Biochemist: The target is a bacterial cupin domain-containing protein.

Target sequence: MFIPLSEVPSRTMGSGEERHYFLFHERNPELPVEVVITRLPPLFGAEKNWHQHDFVEEFSVPLTGEIIIREKNDGKIQKRRHLSKAVLKDAEWVAGVACESDRQVTLYIEHPAGTRREVKIAFDPKYTEGKELHTVENPTSDMVTMVTMKRVPKKILRKDPLIFRVDRTPSLEER

Starting minibinder: MVKVTVYRKGGRKYLNVIIRDEKTGKLLAFLASDPESAEEFIRKAFPDPKTAERFIREMRRLAEEELRR

The two are predicted to dock like this:
């Protein structure tokens, strides 16, 4: 039986994004990885809320629409536009994930009409959202769905089990 | 490692299943409406039948425990 999107456990963040956790660190504190399906409302991130992480690495891929990732590197802003390859179609939804490696997940996708399929997503390590100041934006007028993998070294996780929740430092400087 | 939790919504129970294959490091996580659907996920994610059946057996044992609560 399909699990419609409204039945999937979620958390609405203060920013307005919706997060659907498949590998959820708060309930699985021994795991050095978290995989989240995130929904970004229209025009999310227009304010460009710059932030960075000390230990958590994030990798994001849009499954619908597009996202813009900006990174400040040595005082220069790199802007990357990521278009989805229409990974999610129509009313499809992600029902499961498998972390195959540090840089690869398999998404198990279902449709209310009963069809099921798999898609492999490779995360490019060149686009890691980590120690450099960065922002993520949905520049479109539609909801964007993306997959995010978050990783942390096991040594750090043992020292601070809450690291996935607290490792985010906003920038006090507008740029 | 196999971990099963149950949550309830709209009068229904759903299985949240997490499996780590310690030999390969592969992590599988999914939501299923029932144990039969959960078996399908496990068989697709672990093509080796011995591995799949081992995880299915443990998943079903844990699901029965969790569904009684």

Structural biologist: All the structures and binding effects here are computed, and none is measured at the bench.

Biochemist: The first variant changes the binder's Ala29 to Ser, in strand 3, and Lys44 to Arg, in the helix. What happens?

Structural biologist: The modelled interface improves, and both substitutions carry forward. Ser29 keeps alanine's contacts with the target's Phe22, Leu23 and Val97, adding a hydrogen bond to the Phe22 backbone. Arg44 trades a salt bridge with target Glu118 for one with Glu110, and rests against Arg116 despite their like charges. Either could supply the gain.

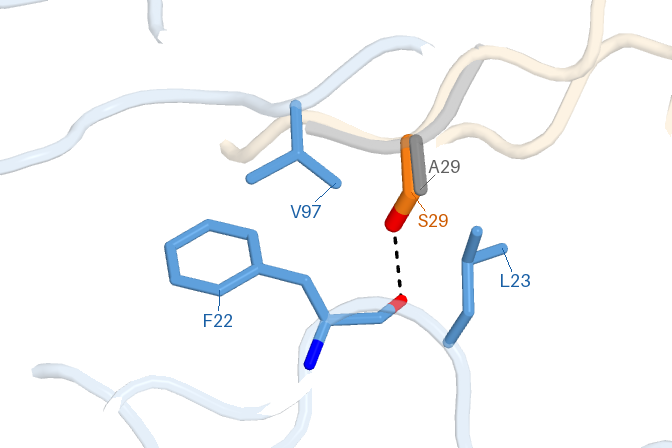
Binder Ala29 to Ser beside target Phe22, Leu23 and Val97, with the old side chain gray, the new one orange and the target blue. The close-ups each come from a single predicted structure, whose polar contacts are dashed; the description keeps to bonds found in a majority of the models.

Biochemist: What about Lys26 to Phe, in strand 3, with Phe41 to Tyr, in the helix?

Structural biologist: That is predicted to be damaging. Phe26 lies along target Ala98 to Glu100 but cannot keep lysine's salt bridge to Glu100. Tyr41 retains target Tyr108 and hydrogen-bonds to Glu110, but leaves Ala95. The new contacts apparently fail to compensate.

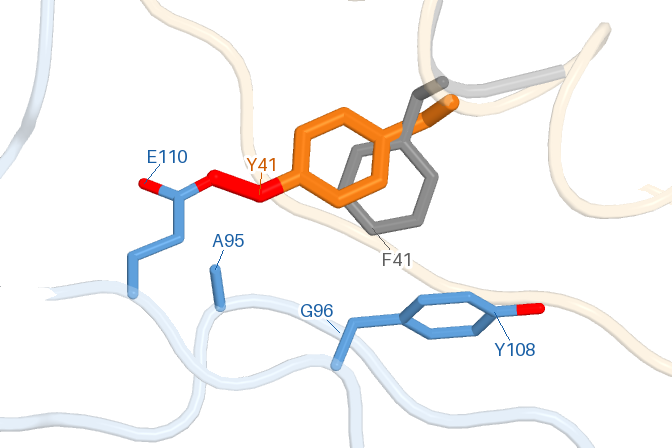
Phe41 to Tyr near target Ala95, Tyr108 and Glu110.

Biochemist: And Lys3 to Leu with Tyr14 to Phe, in strands 1 and 2?

Structural biologist: They are predicted to be tolerated, without displacing the best design so far. Leu3 gives up hydrogen bonds to target Asn28 and the Arg27 backbone. Phe14 still covers target Ile3 and Glu7, without the hydroxyl's bond to Glu7. These bonds seem dispensable here.

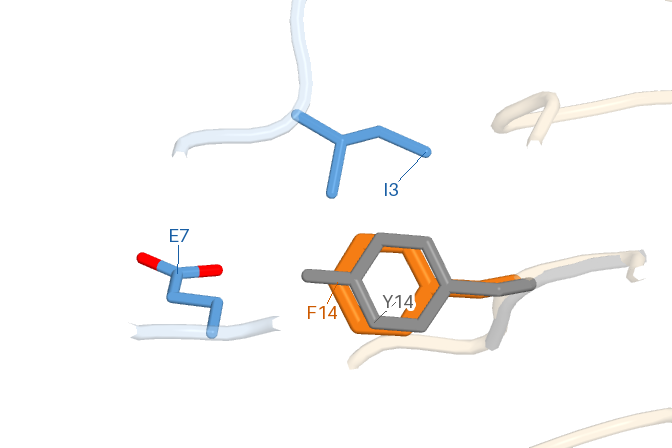
Tyr14 to Phe against target Ile3 and Glu7.

Biochemist: Suppose we change Tyr7 to Val, in strand 1, and Ser33 to Val, in a loop?

Structural biologist: The modelled interface is about as good, so neither is kept. Val7 meets target Pro9 as tyrosine does, suggesting the ring is unnecessary. Val33 adds target Ile3 to serine's contact with Met1, without evident benefit.

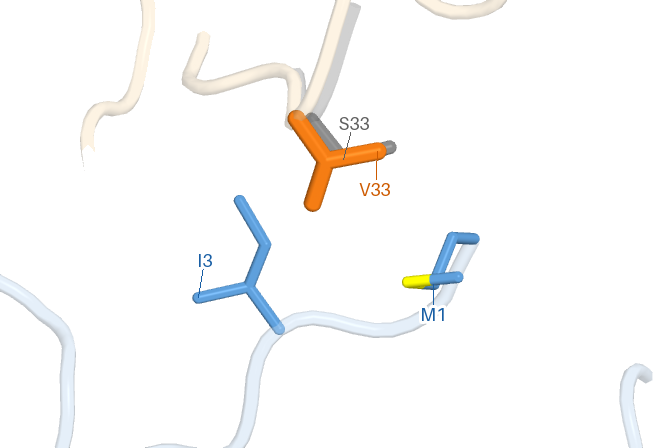
Ser33 to Val beside target Met1 and Ile3.

Biochemist: How do Glu40 to Ser and Arg44 to Lys fare, both in the helix?

Structural biologist: The binder is predicted to bind more weakly. Short, neutral Ser40 loses the salt bridge to target Arg116, while Lys44 loses the one to Glu110 and only grazes Arg116 and Glu118. Charge pairing across this patch probably matters.

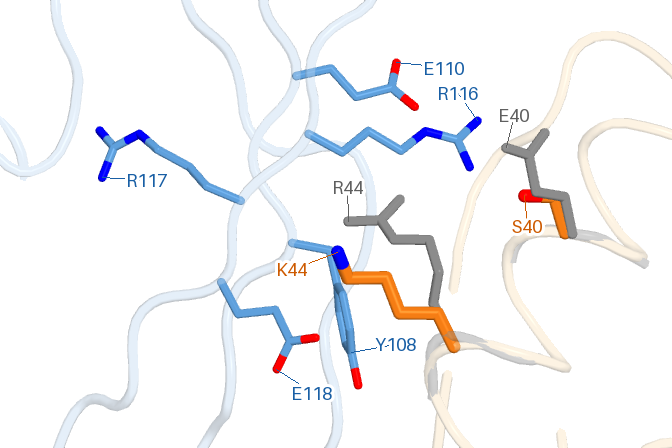
Arg44 to Lys and Glu40 to Ser near target Glu110, Arg116 and Glu118.

Biochemist: What if Ser29 to Arg accompanies Ser33 to Val?

Structural biologist: The modelled interface deteriorates sharply. Arg29 keeps serine's contacts and adds a hydrogen bond to the target's Tyr21 backbone, but binder Ile18 loses target Leu23, and binder Leu31 loses Phe22 and its backbone bond to Ala95. Since Val33 is tolerated earlier, arginine's bulk is the likelier cause.

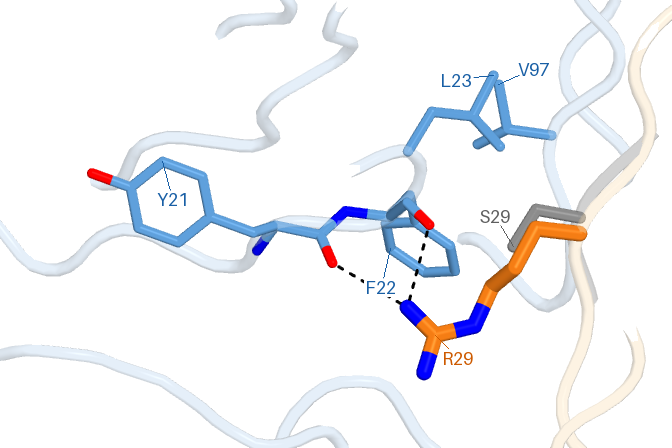
Ser29 to Arg among target Tyr21, Phe22, Leu23 and Val97.

Biochemist: And Phe41 to Leu with Arg44 to Lys?

Structural biologist: Weaker binding is predicted. Leu41 stays on target Tyr108 but no longer reaches Ala95, and Lys44 again lacks the Glu110 salt bridge. Both may simply have too little reach.

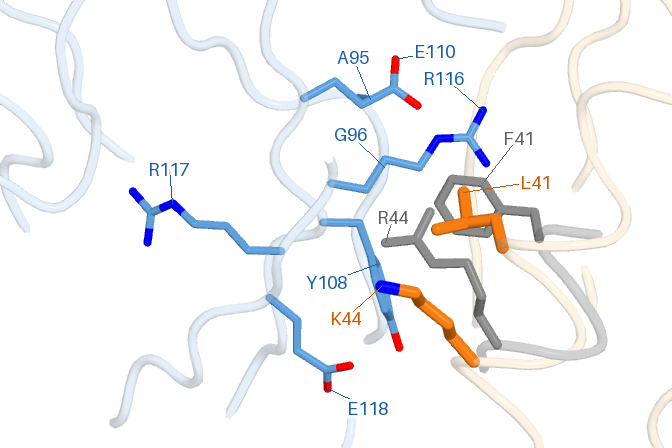
Arg44 to Lys and Phe41 to Leu near target Ala95, Tyr108 and Glu110.

Biochemist: What comes of Ile18 to Glu, in strand 2, with Phe41 to Asp?

Structural biologist: They are predicted to be severely damaging. Glu18 and Asp41 form salt bridges with target Arg27 and Arg116 respectively, but abandon Leu23, Ala95 and Tyr108. Binder Arg44 also loses Glu110. The new ion pairs seem poor replacements for hydrophobic contact.

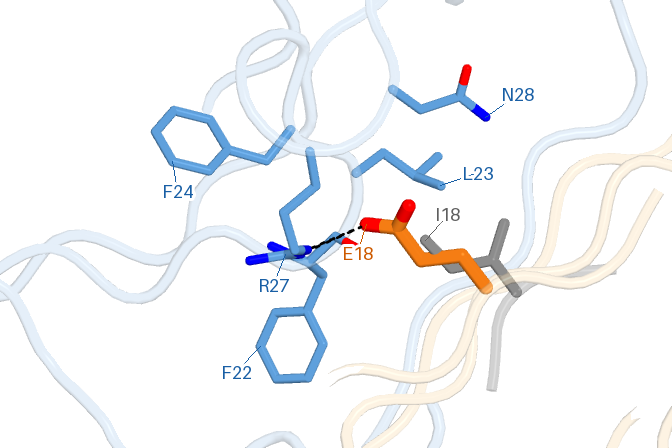
Ile18 to Glu near target Leu23 and Arg27.

Biochemist: How about Ile18 to Arg with Leu28 to Tyr, in strand 3?

Structural biologist: This variant is predicted to bind much more weakly. Arg18 leaves target Leu23 and merely brushes Phe22, Arg27 and Asn28. Tyr28 keeps target Ala98 but loses Tyr108. Again, lost nonpolar contact is a plausible reason.

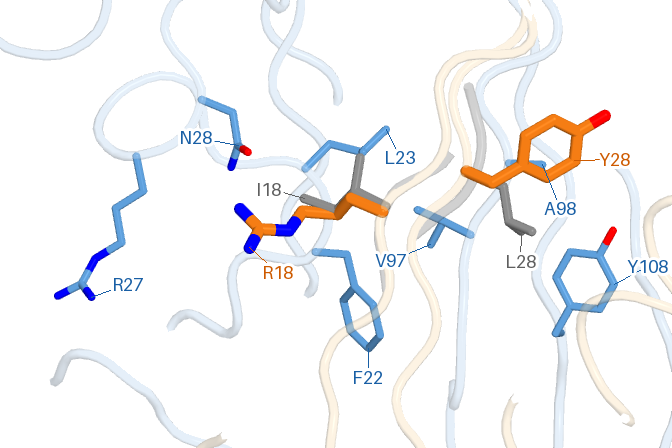
Leu28 to Tyr and Ile18 to Arg near target Leu23, Ala98 and Tyr108.

Biochemist: And Tyr14 to Arg with Leu27 to Phe, in strand 3?

Structural biologist: The modelled interface deteriorates. Arg14 turns a hydrogen bond with target Glu7 into a salt bridge, and Phe27 adds Pro32 to leucine's contacts. However, binder Ile18 and Leu31 lose target Leu23 and Phe22, so the larger ring may disturb its neighbours.

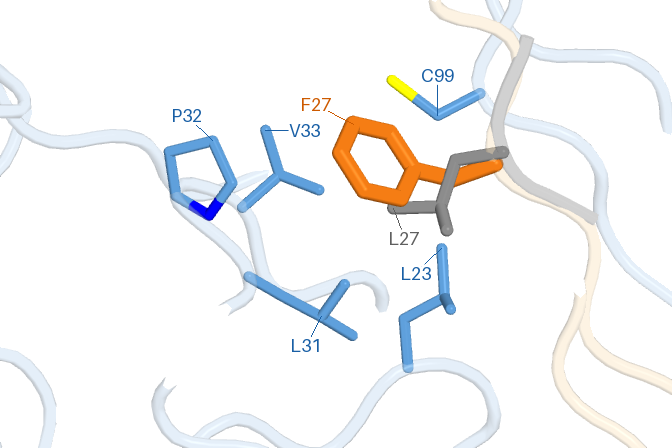
Leu27 to Phe among target Leu23, Leu31, Pro32 and Cys99.

Biochemist: What if Leu27 to Phe comes with Phe41 to Glu?

Structural biologist: That too is predicted to be damaging. The binder shifts, and Phe27 leaves target Leu23 and Leu31 for Pro32 and Cys99 to Ser101, losing the backbone bond to Cys99. Glu41 hydrogen-bonds to target Tyr108 but loses Ala95 and approaches Glu100, which should repel it.

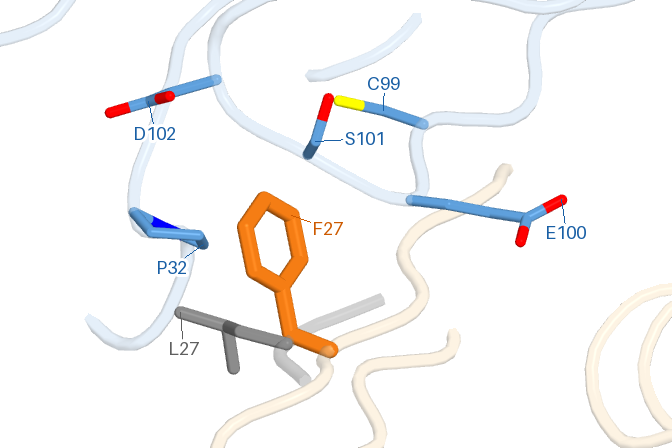
Leu27 to Phe near target Pro32, Cys99 and Glu100, with the old binder laid onto the new pose.

Biochemist: What do Ser33 to Ala and Phe41 to Met do?

Structural biologist: They are predicted to be advantageous, and both join the best design so far. Ala33 still touches target Met1, whose backbone gains a hydrogen bond from binder Ser37. Met41 retains both Ala95 and Tyr108, and its flexible, nonpolar chain may fit better than a ring. Yet binder Leu31 loses Phe22 and its backbone bond to Ala95, so contacts alone don't explain the gain.

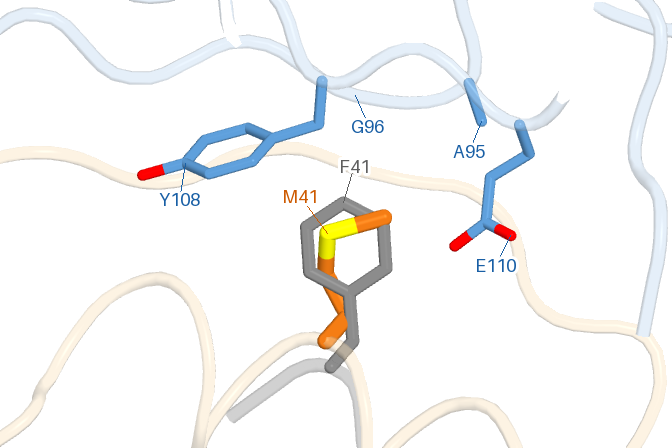
Phe41 to Met beside target Ala95 and Tyr108.

Biochemist: From there, what about Leu28 to Phe and Phe30 to Met, both in strand 3?

Structural biologist: The modelled interface deteriorates badly. Phe28 still meets target Ala98 and Tyr108, Met30 only skims Ala95 and Gly96 as phenylalanine does, and binder Leu31 regains its lost contacts. Nothing there accounts for the drop.

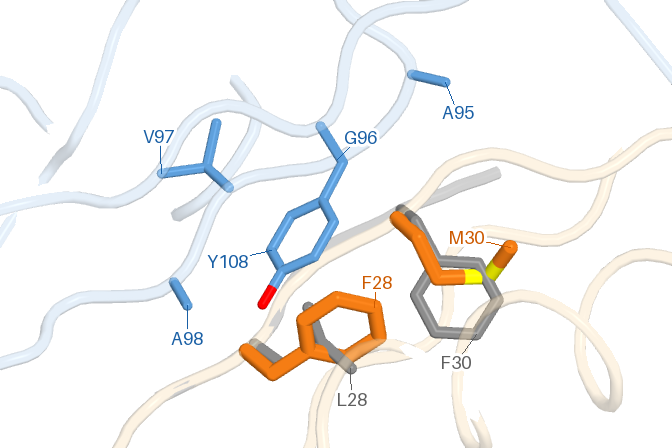
Leu28 to Phe and Phe30 to Met near target Ala95, Gly96, Ala98 and Tyr108.

Biochemist: And Phe30 to Gly with Glu40 to Arg?

Structural biologist: Much weaker binding is predicted. Arg40 pairs with target Glu110 but faces Arg116 with a like charge, replacing a salt bridge. Gly30 remains marginal to the interface, though glycine often destabilises strands, and binder Met41 slips from Tyr108 toward Gly96.

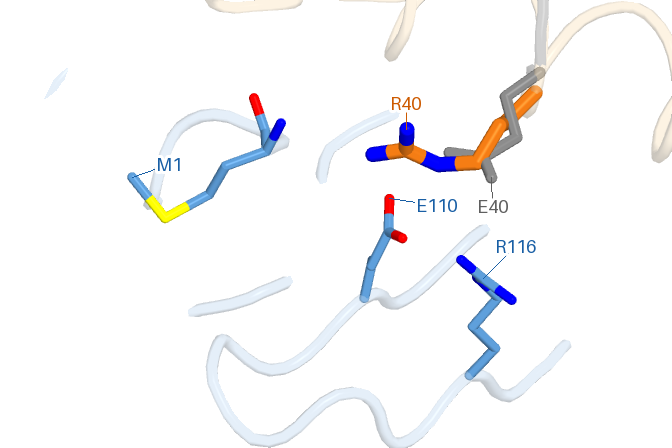
Glu40 to Arg near target Glu110 and Arg116.

Biochemist: What about Gly10 to Asn, in a loop, with Phe30 to Gly?

Structural biologist: The pair is predicted to be very damaging. Neither position grips the target before or after, although binder Arg44 loses its Glu110 salt bridge. Phe30 may support the binder's own fold, but no variant changes it alone.

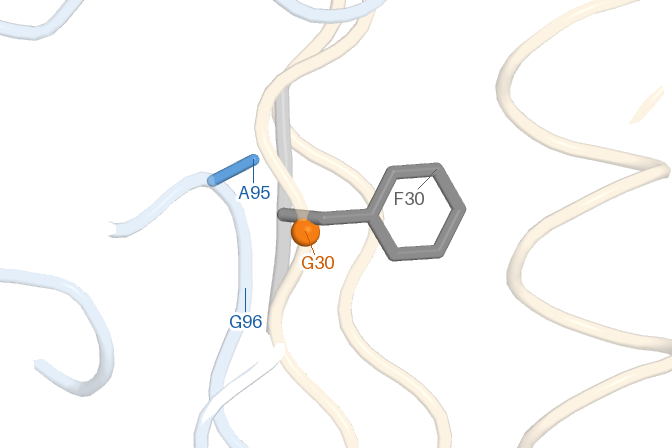
Phe30 to Gly beside target Ala95 and Gly96.

Biochemist: How do Ser37 to Asn and Met41 to Gln fare, in the helix?

Structural biologist: The modelled interface deteriorates greatly. Asn37 preserves the hydrogen bond to target Met1, but Gln41 leaves Tyr108 and scarcely reaches Ala95, while binder Arg44 loses a salt bridge to Glu118. Glutamine resembles methionine in size, so polarity is the likely problem.

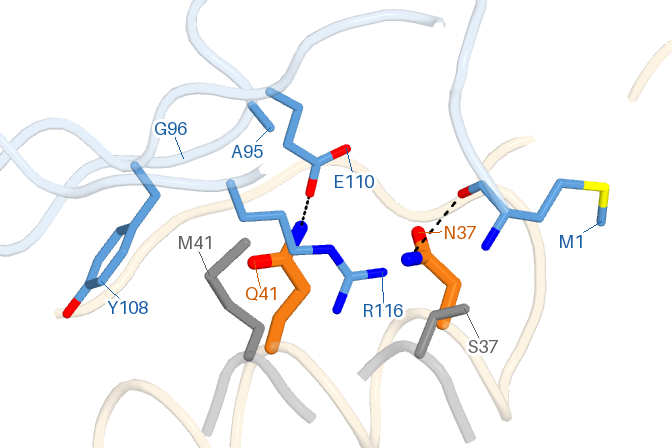
Met41 to Gln and Ser37 to Asn near target Met1, Ala95 and Tyr108.

Biochemist: And Arg20 to Lys, in strand 2, with Ala45 to Asp, in the helix?

Structural biologist: The binder is predicted to bind far more weakly. Lys20 escapes the like charge of target Lys154 but finds only glancing contacts. Asp45 hydrogen-bonds to target Tyr108, where alanine nestles against it, and partly burying that charge may be costly.

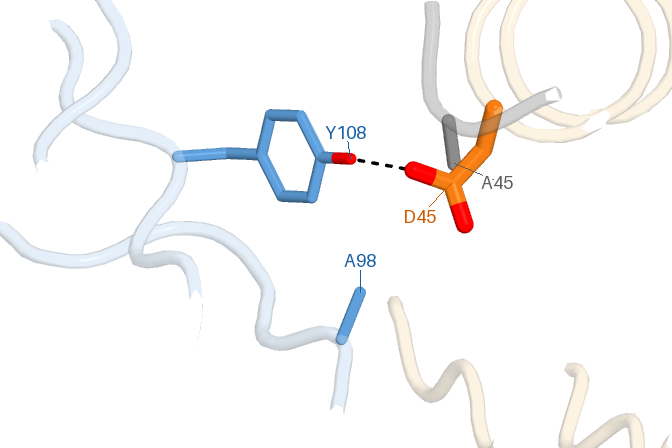
Ala45 to Asp near target Ala98 and Tyr108.

Biochemist: What about Lys3 to Thr with Ala32 to Ile, in strand 3?

Structural biologist: They are predicted to be damaging. Thr3 loses the hydrogen bonds to target Arg27 and Asn28, but so does the tolerated Leu3. Suspicion therefore falls on Ile32, which presses on target Phe2 where alanine only grazes Ile3, and may drive the shift seen in the binder's position.

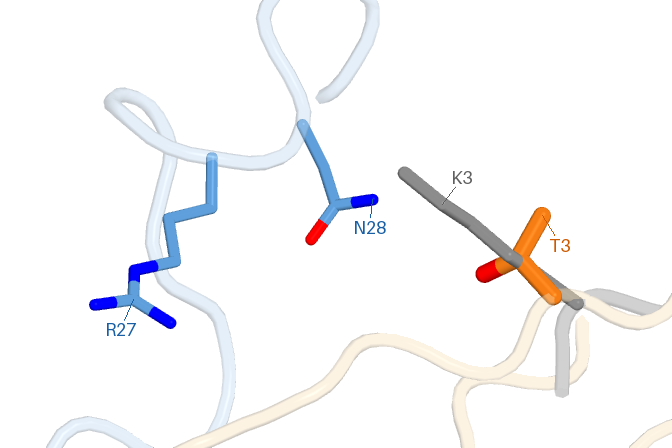
Lys3 to Thr near target Arg27 and Asn28.

Biochemist: Which design is best overall?

Structural biologist: The one carrying Ala29 to Ser, Ser33 to Ala, Phe41 to Met and Lys44 to Arg. It is predicted to bind much more tightly than the start, with a confidently modelled interface.

Final sequence: MVKVTVYRKGGRKYLNVIIRDEKTGKLLSFLAADPESAEEMIRRAFPDPKTAERFIREMRRLAEEELRR

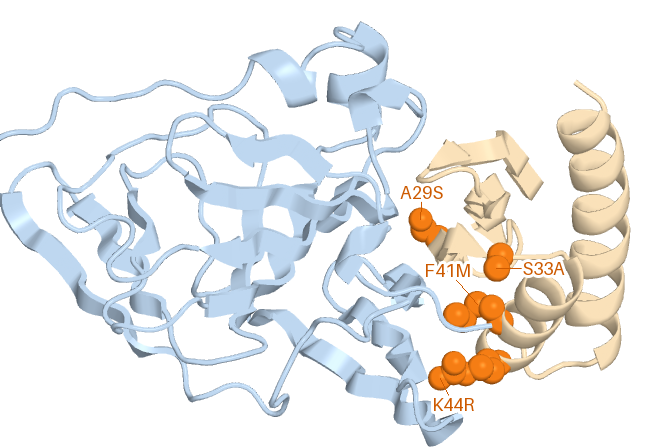
The final complex, with the target pale blue, the binder pale orange and the changed side chains as orange spheres.

Biochemist: So what does this target want?

Structural biologist: The predictions favor a binder strand paired with the target's through backbone bonds from Leu27 to Cys99 and Ser29 to Val97. They favor aliphatic side chains at binder positions 18, 27 and 28, covering target Leu23, Leu31, Ala98 and Tyr108, and a small residue at 29 that can hydrogen-bond to Phe22. On the binder's helix, they favor nonpolar Met41 spanning target Ala95 and Tyr108, small Ala45, Glu40 opposite Arg116, and Arg44 reaching Glu110 and Glu118.

Binder positions 3, 7, 14 and 33 appear more forgiving. Because substitutions come in pairs, individual blame is uncertain, but the predictions argue against charges at 18 or 45, polar residues at 41, rings at 27 or 28, bulk at 29 or 32, and replacing Phe30, however little of the target it touches.